The target is an anti-sigma factor antagonist from Shewanella.

Target sequence: MKMTQNKFSNPQTATTSLVIMPKAMMLANTATLRGAVLKLMNKGINRLVVDLHQVEFIDSSGLSVLISALKRAQQSQGEVVLLNPSNNVRALIELTQLHQIFPIYEDKEAAVEYVNEQARLAFAAEDAQLAH

Starting binder sequence: MSKFFSKTEFFLWKLFGFPLYFFNPKKLTKEDFKLYEKYREANLEFLKDLGELGLKDLEFKKTFKKFVEEQFEEVQKRKKELGL

Here is the predicted structure of the unmutated complex.
């Protein structure tokens, strides 16, 4: 699992991250994946782009990792979006109706700009509240 | 007989992961039960997650719940056959 954070950008987007999921998200590894994602979010990330382009195999425990990330993001007024699921993974997301909950992007730059813009808006609103 | 739609049942067997598709309860060995129990726990957690999300269409959830319950019943029969 690979992660990116805007370490050298302004603090307005320091709460966003891109996470690249491995080839499999199945029972054998989902406890590790969940732990890594929640650990990242406990350090201040509340807006995730979850890149699924490498994922070939996913089961119910893998889908639960995505839902765990969403629940944690919602606790901090954040969000989770999905990027580039394969046709098979996308079909599963749609079968389970999770496409009602997770926006799905096929353009990495669009997904990243979306979560960064939401983070900028949240930062600006919080800053204005503190100034008054 | 189950009233489960065969098209949706087929997708459940193919899409919800290799172990569920290949676990035929009537052919489980003693060593398979630990793995089955872990997958059952994961499936029940996923059902709970689906129930908490406020989805507009619950047909998949109902179908998946029935699948999990029917599989459990068959596994309990197999355990009894093996004296476990």
């Amino acid at each position: 699992m690979k992660m990116t954070q805007n370490k050298f950008s302004n603090p307005q987007t320091a709460t966003t991250s891109l996470v690249i999921m491995p080839k499999a998200m199945m029972l054998a590894n989902t406890a590790t994946l969940r732990g890594a994602v929640l650990k990242l979010m406990n350090k201040g990330i509340n807006r995730l782009v979850v890149d699924l382009h490498q994922v070939e195999f996913i089961d119910s425990s893998g889908l639960s990792v995505l839902i765990s990330a969403l629940k944690r993001a919602q606790q901090s007024q954040g969000e989770v979006v999905l990027l580039n699921p394969s046709n098979n993974v996308r079909a599963l997301i749609e079968l389970t109706q999770l496409h009602q909950i997770f926006p799905i992007y096929e353009d990495k730059e669009a997904a990243v700009e979306y979560v960064n813009e939401q983070a900028r808006l949240a930062f600006a609103a919080e800053d204005a509240q503190l100034a008054h | 007989m189950s009233k489960f739609f065969s098209k949706t049942e087929f997708f459940l067997w193919k899409l919800f992961g290799f172990p569920l598709y290949f676990f035929n309860p009537k052919k489980l060995t003693k060593e398979d039960f630990k793995l089955y129990e872990k997958y059952r726990e994961a499936n029940l957690e996923f059902l709970k997650d689906l129930g908490e999300l406020g989805l507009k269409d619950l047909e998949f959830k109902k179908t998946f719940k029935k699948f999990v319950e029917e599989q459990f019943e068959e596994v309990q029969k197999r355990k009894k056959e093996l004296g476990l």

All structures and effects on binding described here were computed, not measured.

## Variant 1: positions 42, 56 and 57

Following three binder edits, A to H at position 42, K to T at 56 and D to H at 57, predicted binding was much weaker. H42 leaned on target L27, where alanine had only grazed L27, S60 and S61. T56 lost a faint contact with target Q100, H57 stayed against target Q97, and binder D49 lost its hydrogen bond to target S64. No single edit could be blamed. The starting binder remained the reference, meaning the best design so far.

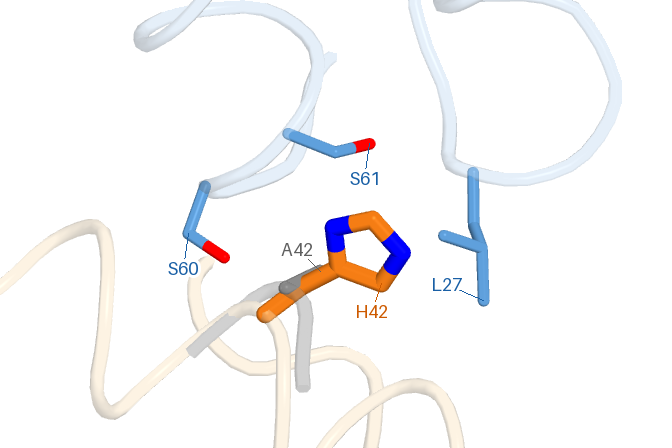
A to H at position 42 beside target L27, S60 and S61, with the old side chain gray, the new one orange and target residues blue. Here and below, any dashes link polar atoms that lie close in one sampled model; the text goes by what most predictions agree on, which may be fewer bonds.

## Variant 2: position 52

The edit E to Q at position 52, in the binder's second helix, was predicted to leave affinity about the same. A salt bridge with target K71 became a hydrogen bond to that lysine. The charge seemed dispensable when a polar partner of similar length remained. The reference kept E52.

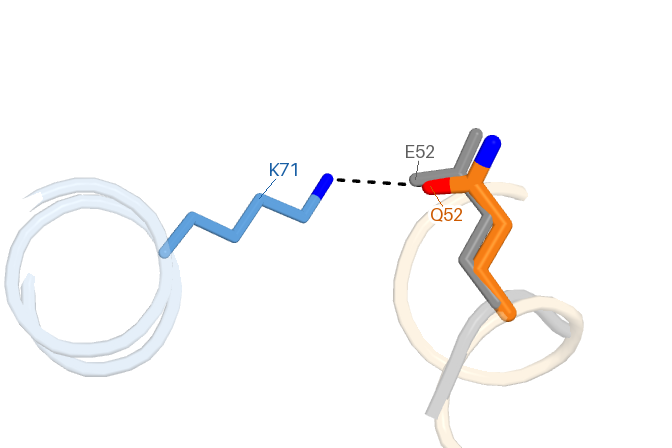
E to Q at position 52, with target K71.

## Variant 3: position 46

The variant with F to I at position 46 was expected to bind far less avidly than the reference and was dropped. From the second helix, the phenylalanine had spanned target S60, L63, I67, T96 and L98. Isoleucine reached only S60, S64 and I67, and the binder shifted. A shorter, branched side chain probably could not fill the space occupied by the ring.

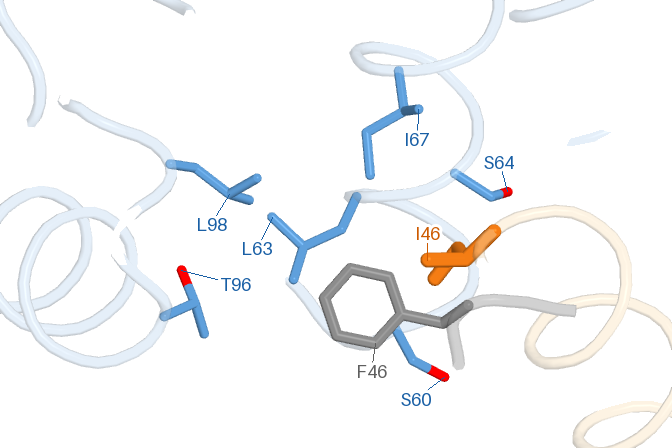
F to I at position 46, with target S60, L63, S64, I67, T96 and L98.

## Variant 4: positions 18, 53 and 55

Between the reference and a variant with F to I at position 18, L to I at 53 and L to Y at 55, the prediction strongly favored the reference. Binder I18 let go of target M26, while I53 added target K71 and I101 to its contact with I67. In the loop after the second helix, Y55 gave up target I101 and hydrogen-bonded to the backbone of T96. Binder F46 lost target T96 and binder F60 lost target L95, so the bulky tyrosine may have crowded its neighbors.

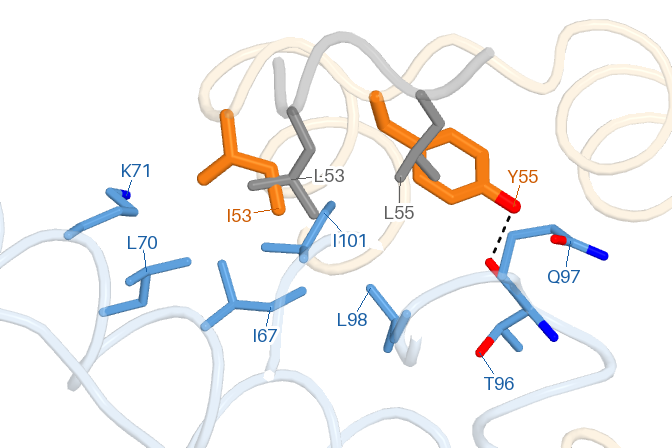
L to Y at position 55 and L to I at 53, with target I67, K71, T96, Q97, L98 and I101.

## Variant 5: position 64

With F to M at position 64, predicted binding was essentially unchanged, and the reference stood. This third-helix residue merely brushed the target, at S60 before and T96 afterward, which may explain the tolerance. The hydrogen bond from binder D49 to target S64 disappeared at no evident cost.

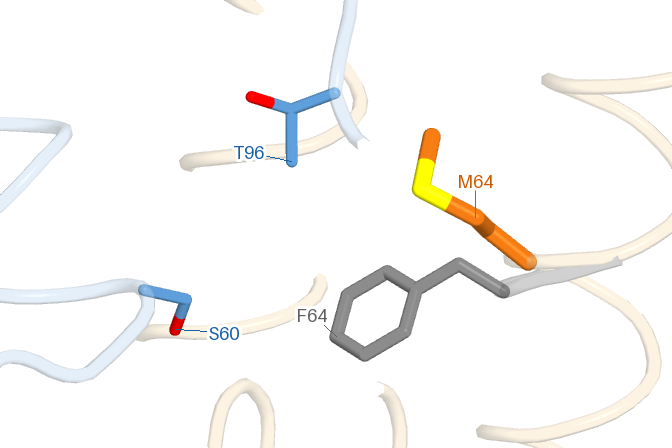
F to M at position 64, with target S60 and T96.

## Variant 6: position 60

Following the edit F to I at position 60, the binder was predicted to bind about as strongly as before. Isoleucine rested against target L95 and T96 from the third helix, just as phenylalanine had, and binder L12 and L15 joined that patch. A nonpolar side chain without a ring apparently sufficed here. The edit was not carried forward.

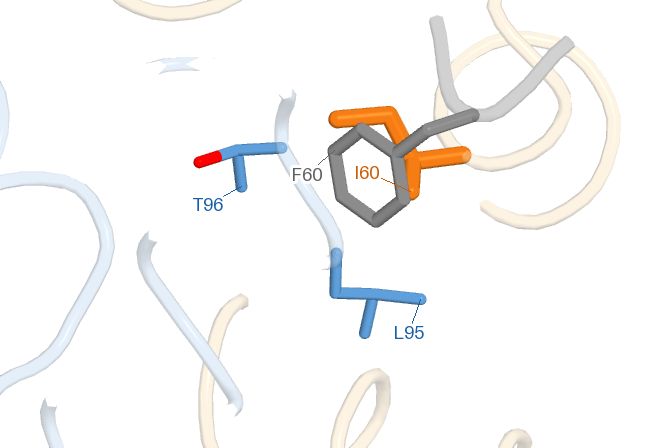
F to I at position 60, with target L95 and T96.

## Variant 7: positions 42, 50 and 52

Together, A to V at position 42, L to Y at 50 and E to M at 52 severely compromised predicted affinity and were discarded. Binder V42 met target L27 and S61, and Y50 kept target L98 while hydrogen-bonding to the backbone of T96. However, M52 could form no salt bridge with target K71, binder F46 lost target T96, and binder D49 lost target S64 and I67. The new contacts apparently did not repay those losses.

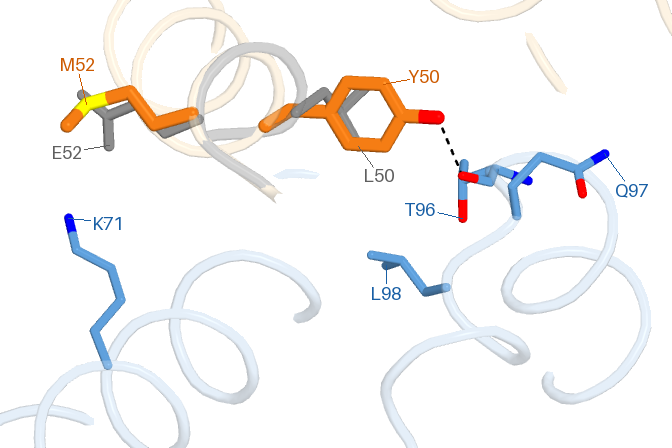
L to Y at position 50 and E to M at 52, with target K71, T96, Q97 and L98.

## Variant 8: positions 46, 53 and 60

The variant with F to N at position 46, L to K at 53 and F to Y at 60 was expected to bind far less avidly than the reference, which stayed. No reliable arrangement of the complex emerged, so new contacts could not be read. Each edit put a polar group where a nonpolar side chain had covered target residues such as L63, I67 and L95, a plausible cause.

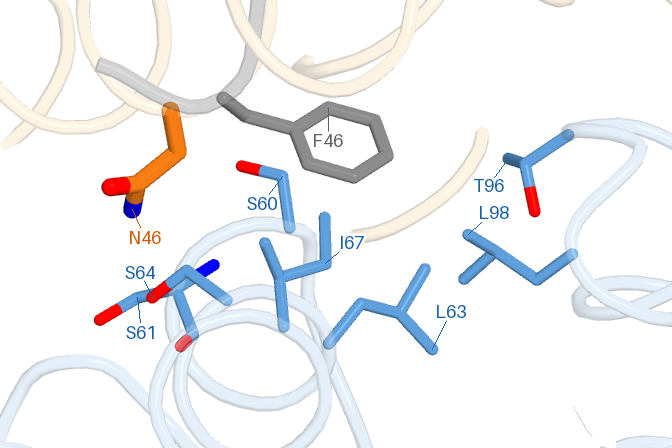
F to N at position 46, with target S60, L63, I67, T96 and L98.

## Variant 9: position 53

Of the reference and the variant with L to I at position 53, the better predicted binder was the variant. Leucine had contacted target I67, whereas isoleucine also reached K71 and I101, and binder L15 gained target T96. Branching nearer the backbone perhaps suited this edge of the hydrophobic patch. The same edit had appeared in variant 4, whose loss therefore probably involved its other edits. This variant became the reference.

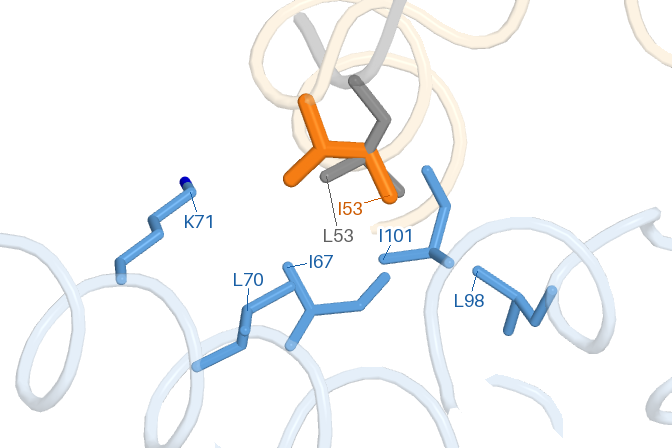
L to I at position 53, with target I67, L70, K71, L98 and I101.

## Variant 10: positions 11, 35 and 71

With F to L at position 11, L to E at 35 and Q to T at 71, predicted binding improved. In the first helix, F11 had lain against target A91 and L92, and L11 kept only L92. Binder positions 35 and 71 had no lasting target contact before or after. Binder I53 lost target I101, and binder D57 loosened from target Q97. The contacts did not explain the gain, and no edit could be credited alone. All three entered the new reference.

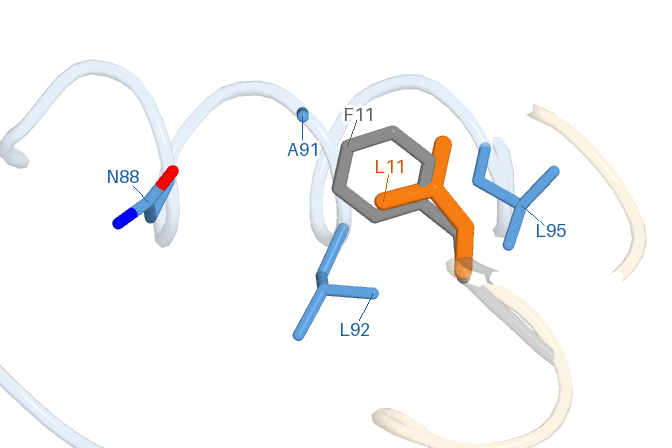
F to L at position 11, with target N88, A91, L92 and L95.

## Variant 11: positions 23, 36 and 40

Following F to L at position 23, Y to N at 36 and R to Y at 40, predicted binding was much weaker, and the edits were rejected. None of these binder positions held a stable contact with the target in either design. Disturbed packing within the binder was one possibility, but the interface contacts offered no explanation.

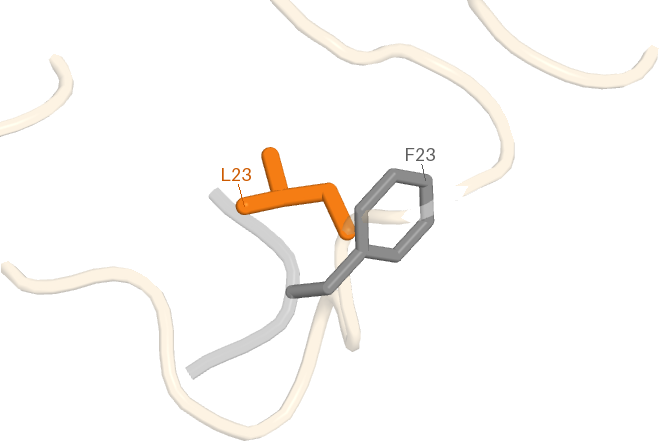
F to L at position 23, with the old binder laid onto the new pose and no target residue near enough to draw.

## Variant 12: positions 39, 50 and 60

The edits Y to L at position 39, L to N at 50 and F to L at 60 sharply reduced predicted affinity, leaving the reference in place. The original side chains had covered target L27, L98 and the L95–T96 pair, respectively. The variant could not be placed on the target with confidence, perhaps because several nonpolar supports changed at once.

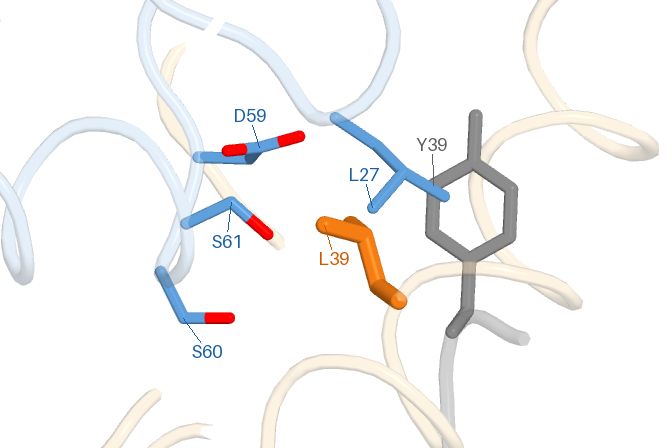
Y to L at position 39, with target L27, D59, S60 and S61.

## Variant 13: positions 14, 52 and 60

The variant with K to F at position 14, E to F at 52 and F to I at 60 was expected to bind far less avidly and was set aside. Binder F52 lay against target K71 without a salt bridge, F14 made no lasting contact, and I60 only skimmed target L95. Binder L15 lost target S60, including a backbone hydrogen bond, and T96. Since I60 alone had been tolerated, the other edits or the changed background probably mattered.

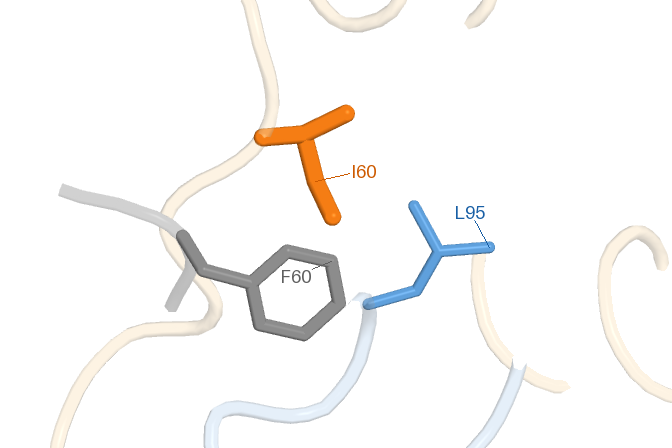
F to I at position 60, with target L95 and the old binder laid onto the new pose.

## Variant 14: position 60

Between the reference and the variant with F to Y at position 60, the reference was by far the better predicted binder. The added hydroxyl allowed a hydrogen bond to the backbone of target T96, but contact with L95 vanished. Alongside variant 6, this suggested that nonpolar cover of target L95 mattered more than aromaticity or an extra hydrogen bond.

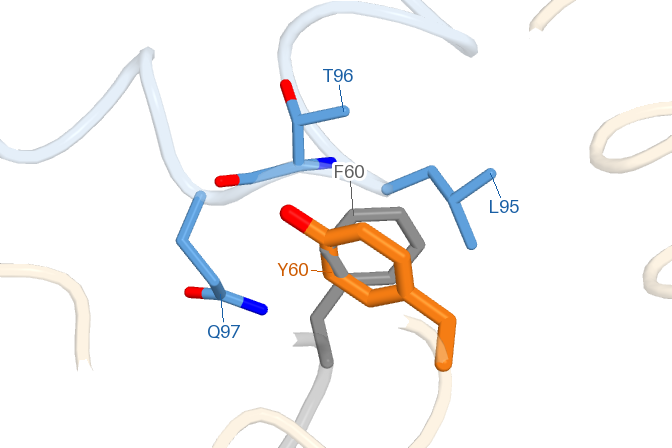
F to Y at position 60, with target L95, T96 and Q97.

## Variant 15: positions 15, 17 and 57

With L to H at position 15, G to T at 17 and D to E at 57, predicted binding was badly impaired, and the reference stood. Binder L15 had touched target S60 and T96 and shared a backbone hydrogen bond with S60. H15 instead met target M26 as the binder shifted, while T17 and E57 had no lasting contacts. Losing the leucine, or the flexibility of the loop glycine, may have unseated this region.

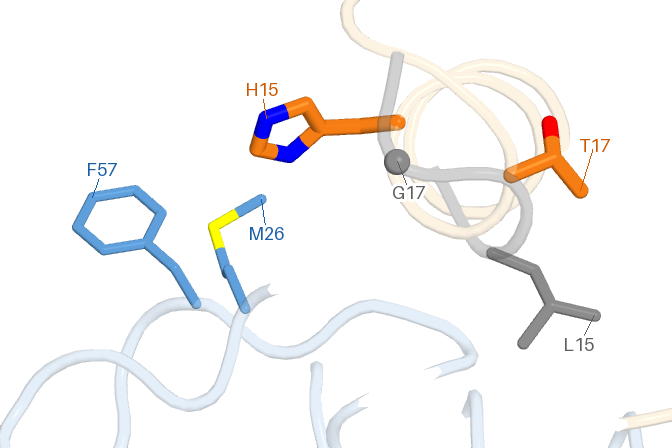
L to H at position 15 and G to T at 17, with target M26 and F57 and the old binder laid onto the new pose.

## Variant 16: positions 14, 15 and 60

Following K to N at position 14, L to S at 15 and F to H at 60, predicted binding was much weaker, so none was kept. Binder N14 lost the lysine's faint contacts, and S15 only grazed target I58 and L92. Binder H60 left target L95 and T96 to hydrogen-bond with Q97. Polar replacements again seemed poor substitutes for nonpolar packing.

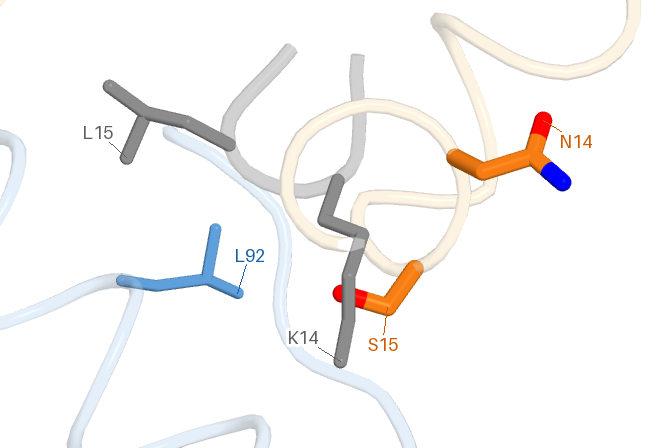
L to S at position 15 and K to N at 14, with target L92 and the old binder laid onto the new pose.

## Variant 17: positions 38, 39 and 60

The edits K to W at position 38, Y to I at 39 and F to T at 60 greatly compromised predicted affinity and were dropped. The modelled complex was too uncertain to read. As in variant 12, the binder residues covering target L27 and L95 had changed together, so their roles could not be separated.

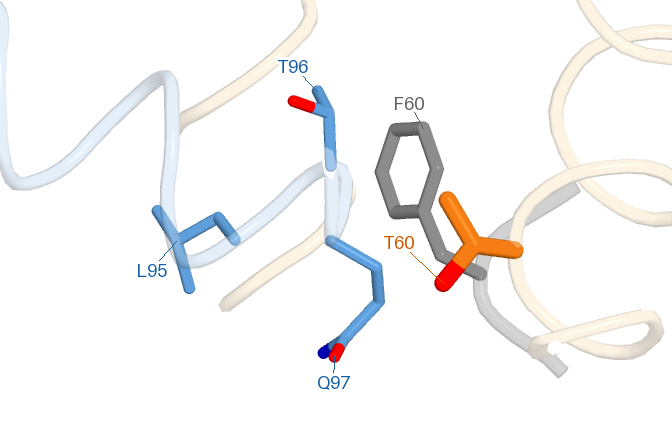
F to T at position 60, with target L95, T96 and Q97.

## Variant 18: position 46

The variant with F to I at position 46, now made in the updated reference, was expected to bind far less avidly and was rejected. Isoleucine lost target L63 and T96, the binder shifted, and binder I53 left target I67. The repeat of variant 3 in another background strengthened the case for the large ring.

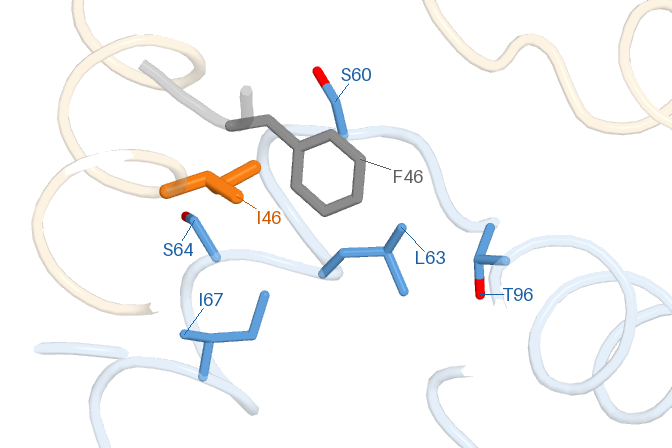
F to I at position 46, with target S60, L63, S64, I67 and T96.

## Variant 19: positions 12, 23 and 52

Between the reference and a variant with L to R at position 12, F to L at 23 and E to D at 52, the prediction strongly favored the reference. Binder D52 preserved the salt bridge with target K71, R12 brushed target L95 as leucine had, and L23 stayed off the target. The contacts did not account for the loss. L23 had also appeared in variant 11, making it a suspect, although it was never tested alone.

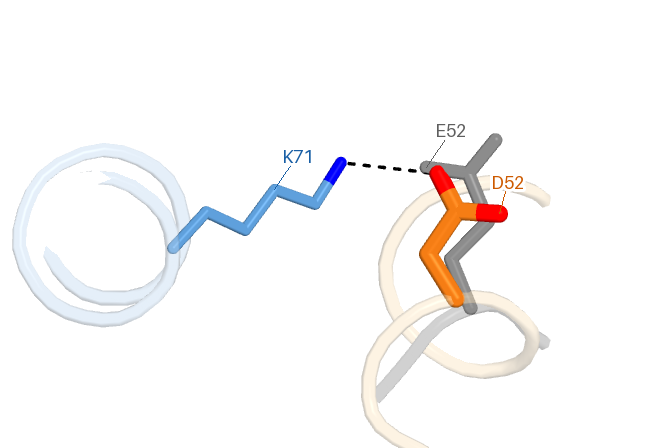
E to D at position 52, with target K71.

## What the predictions favored

The best design overall was variant 10. It carried L to I at position 53, F to L at 11, L to E at 35 and Q to T at 71, and was predicted to bind better than the start, with a confidently modelled interface.

Final binder sequence: MSKFFSKTEFLLWKLFGFPLYFFNPKKLTKEDFKEYEKYREANLEFLKDLGEIGLKDLEFKKTFKKFVEETFEEVQKRKKELGL

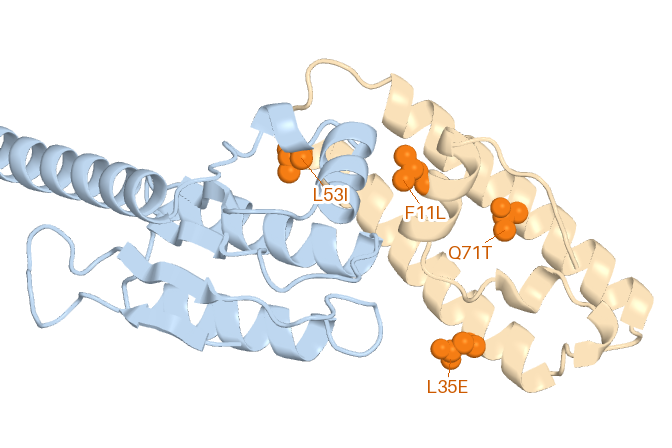
The final complex, with the target pale blue, the binder pale orange and side chains that differ from the start shown as orange spheres.

The predictions favored a nonpolar center, with a large ring at binder position 46 spanning target S60, L63, I67 and T96. Isoleucine was preferred to leucine at 53, against target I67. Position 60 needed a nonpolar side chain over target L95 and T96, with isoleucine matching phenylalanine in the starting background. Binder L11, L15, Y39, L50 and L55 extended the contact to target L92, T96, L27, L98 and I101, respectively, but were only ever edited in combination.

On the polar side, binder N43 and D49 hydrogen-bonded to target S60 and S64, while D49 and E52 paired with target K71. Glutamine served about equally well at 52.

The predictions argued against shrinking binder F46, adding polar groups at binder position 60, and trading existing packing for a hydrogen bond to the backbone of target T96. They also warned against assuming that binder residues away from the interface could be changed freely.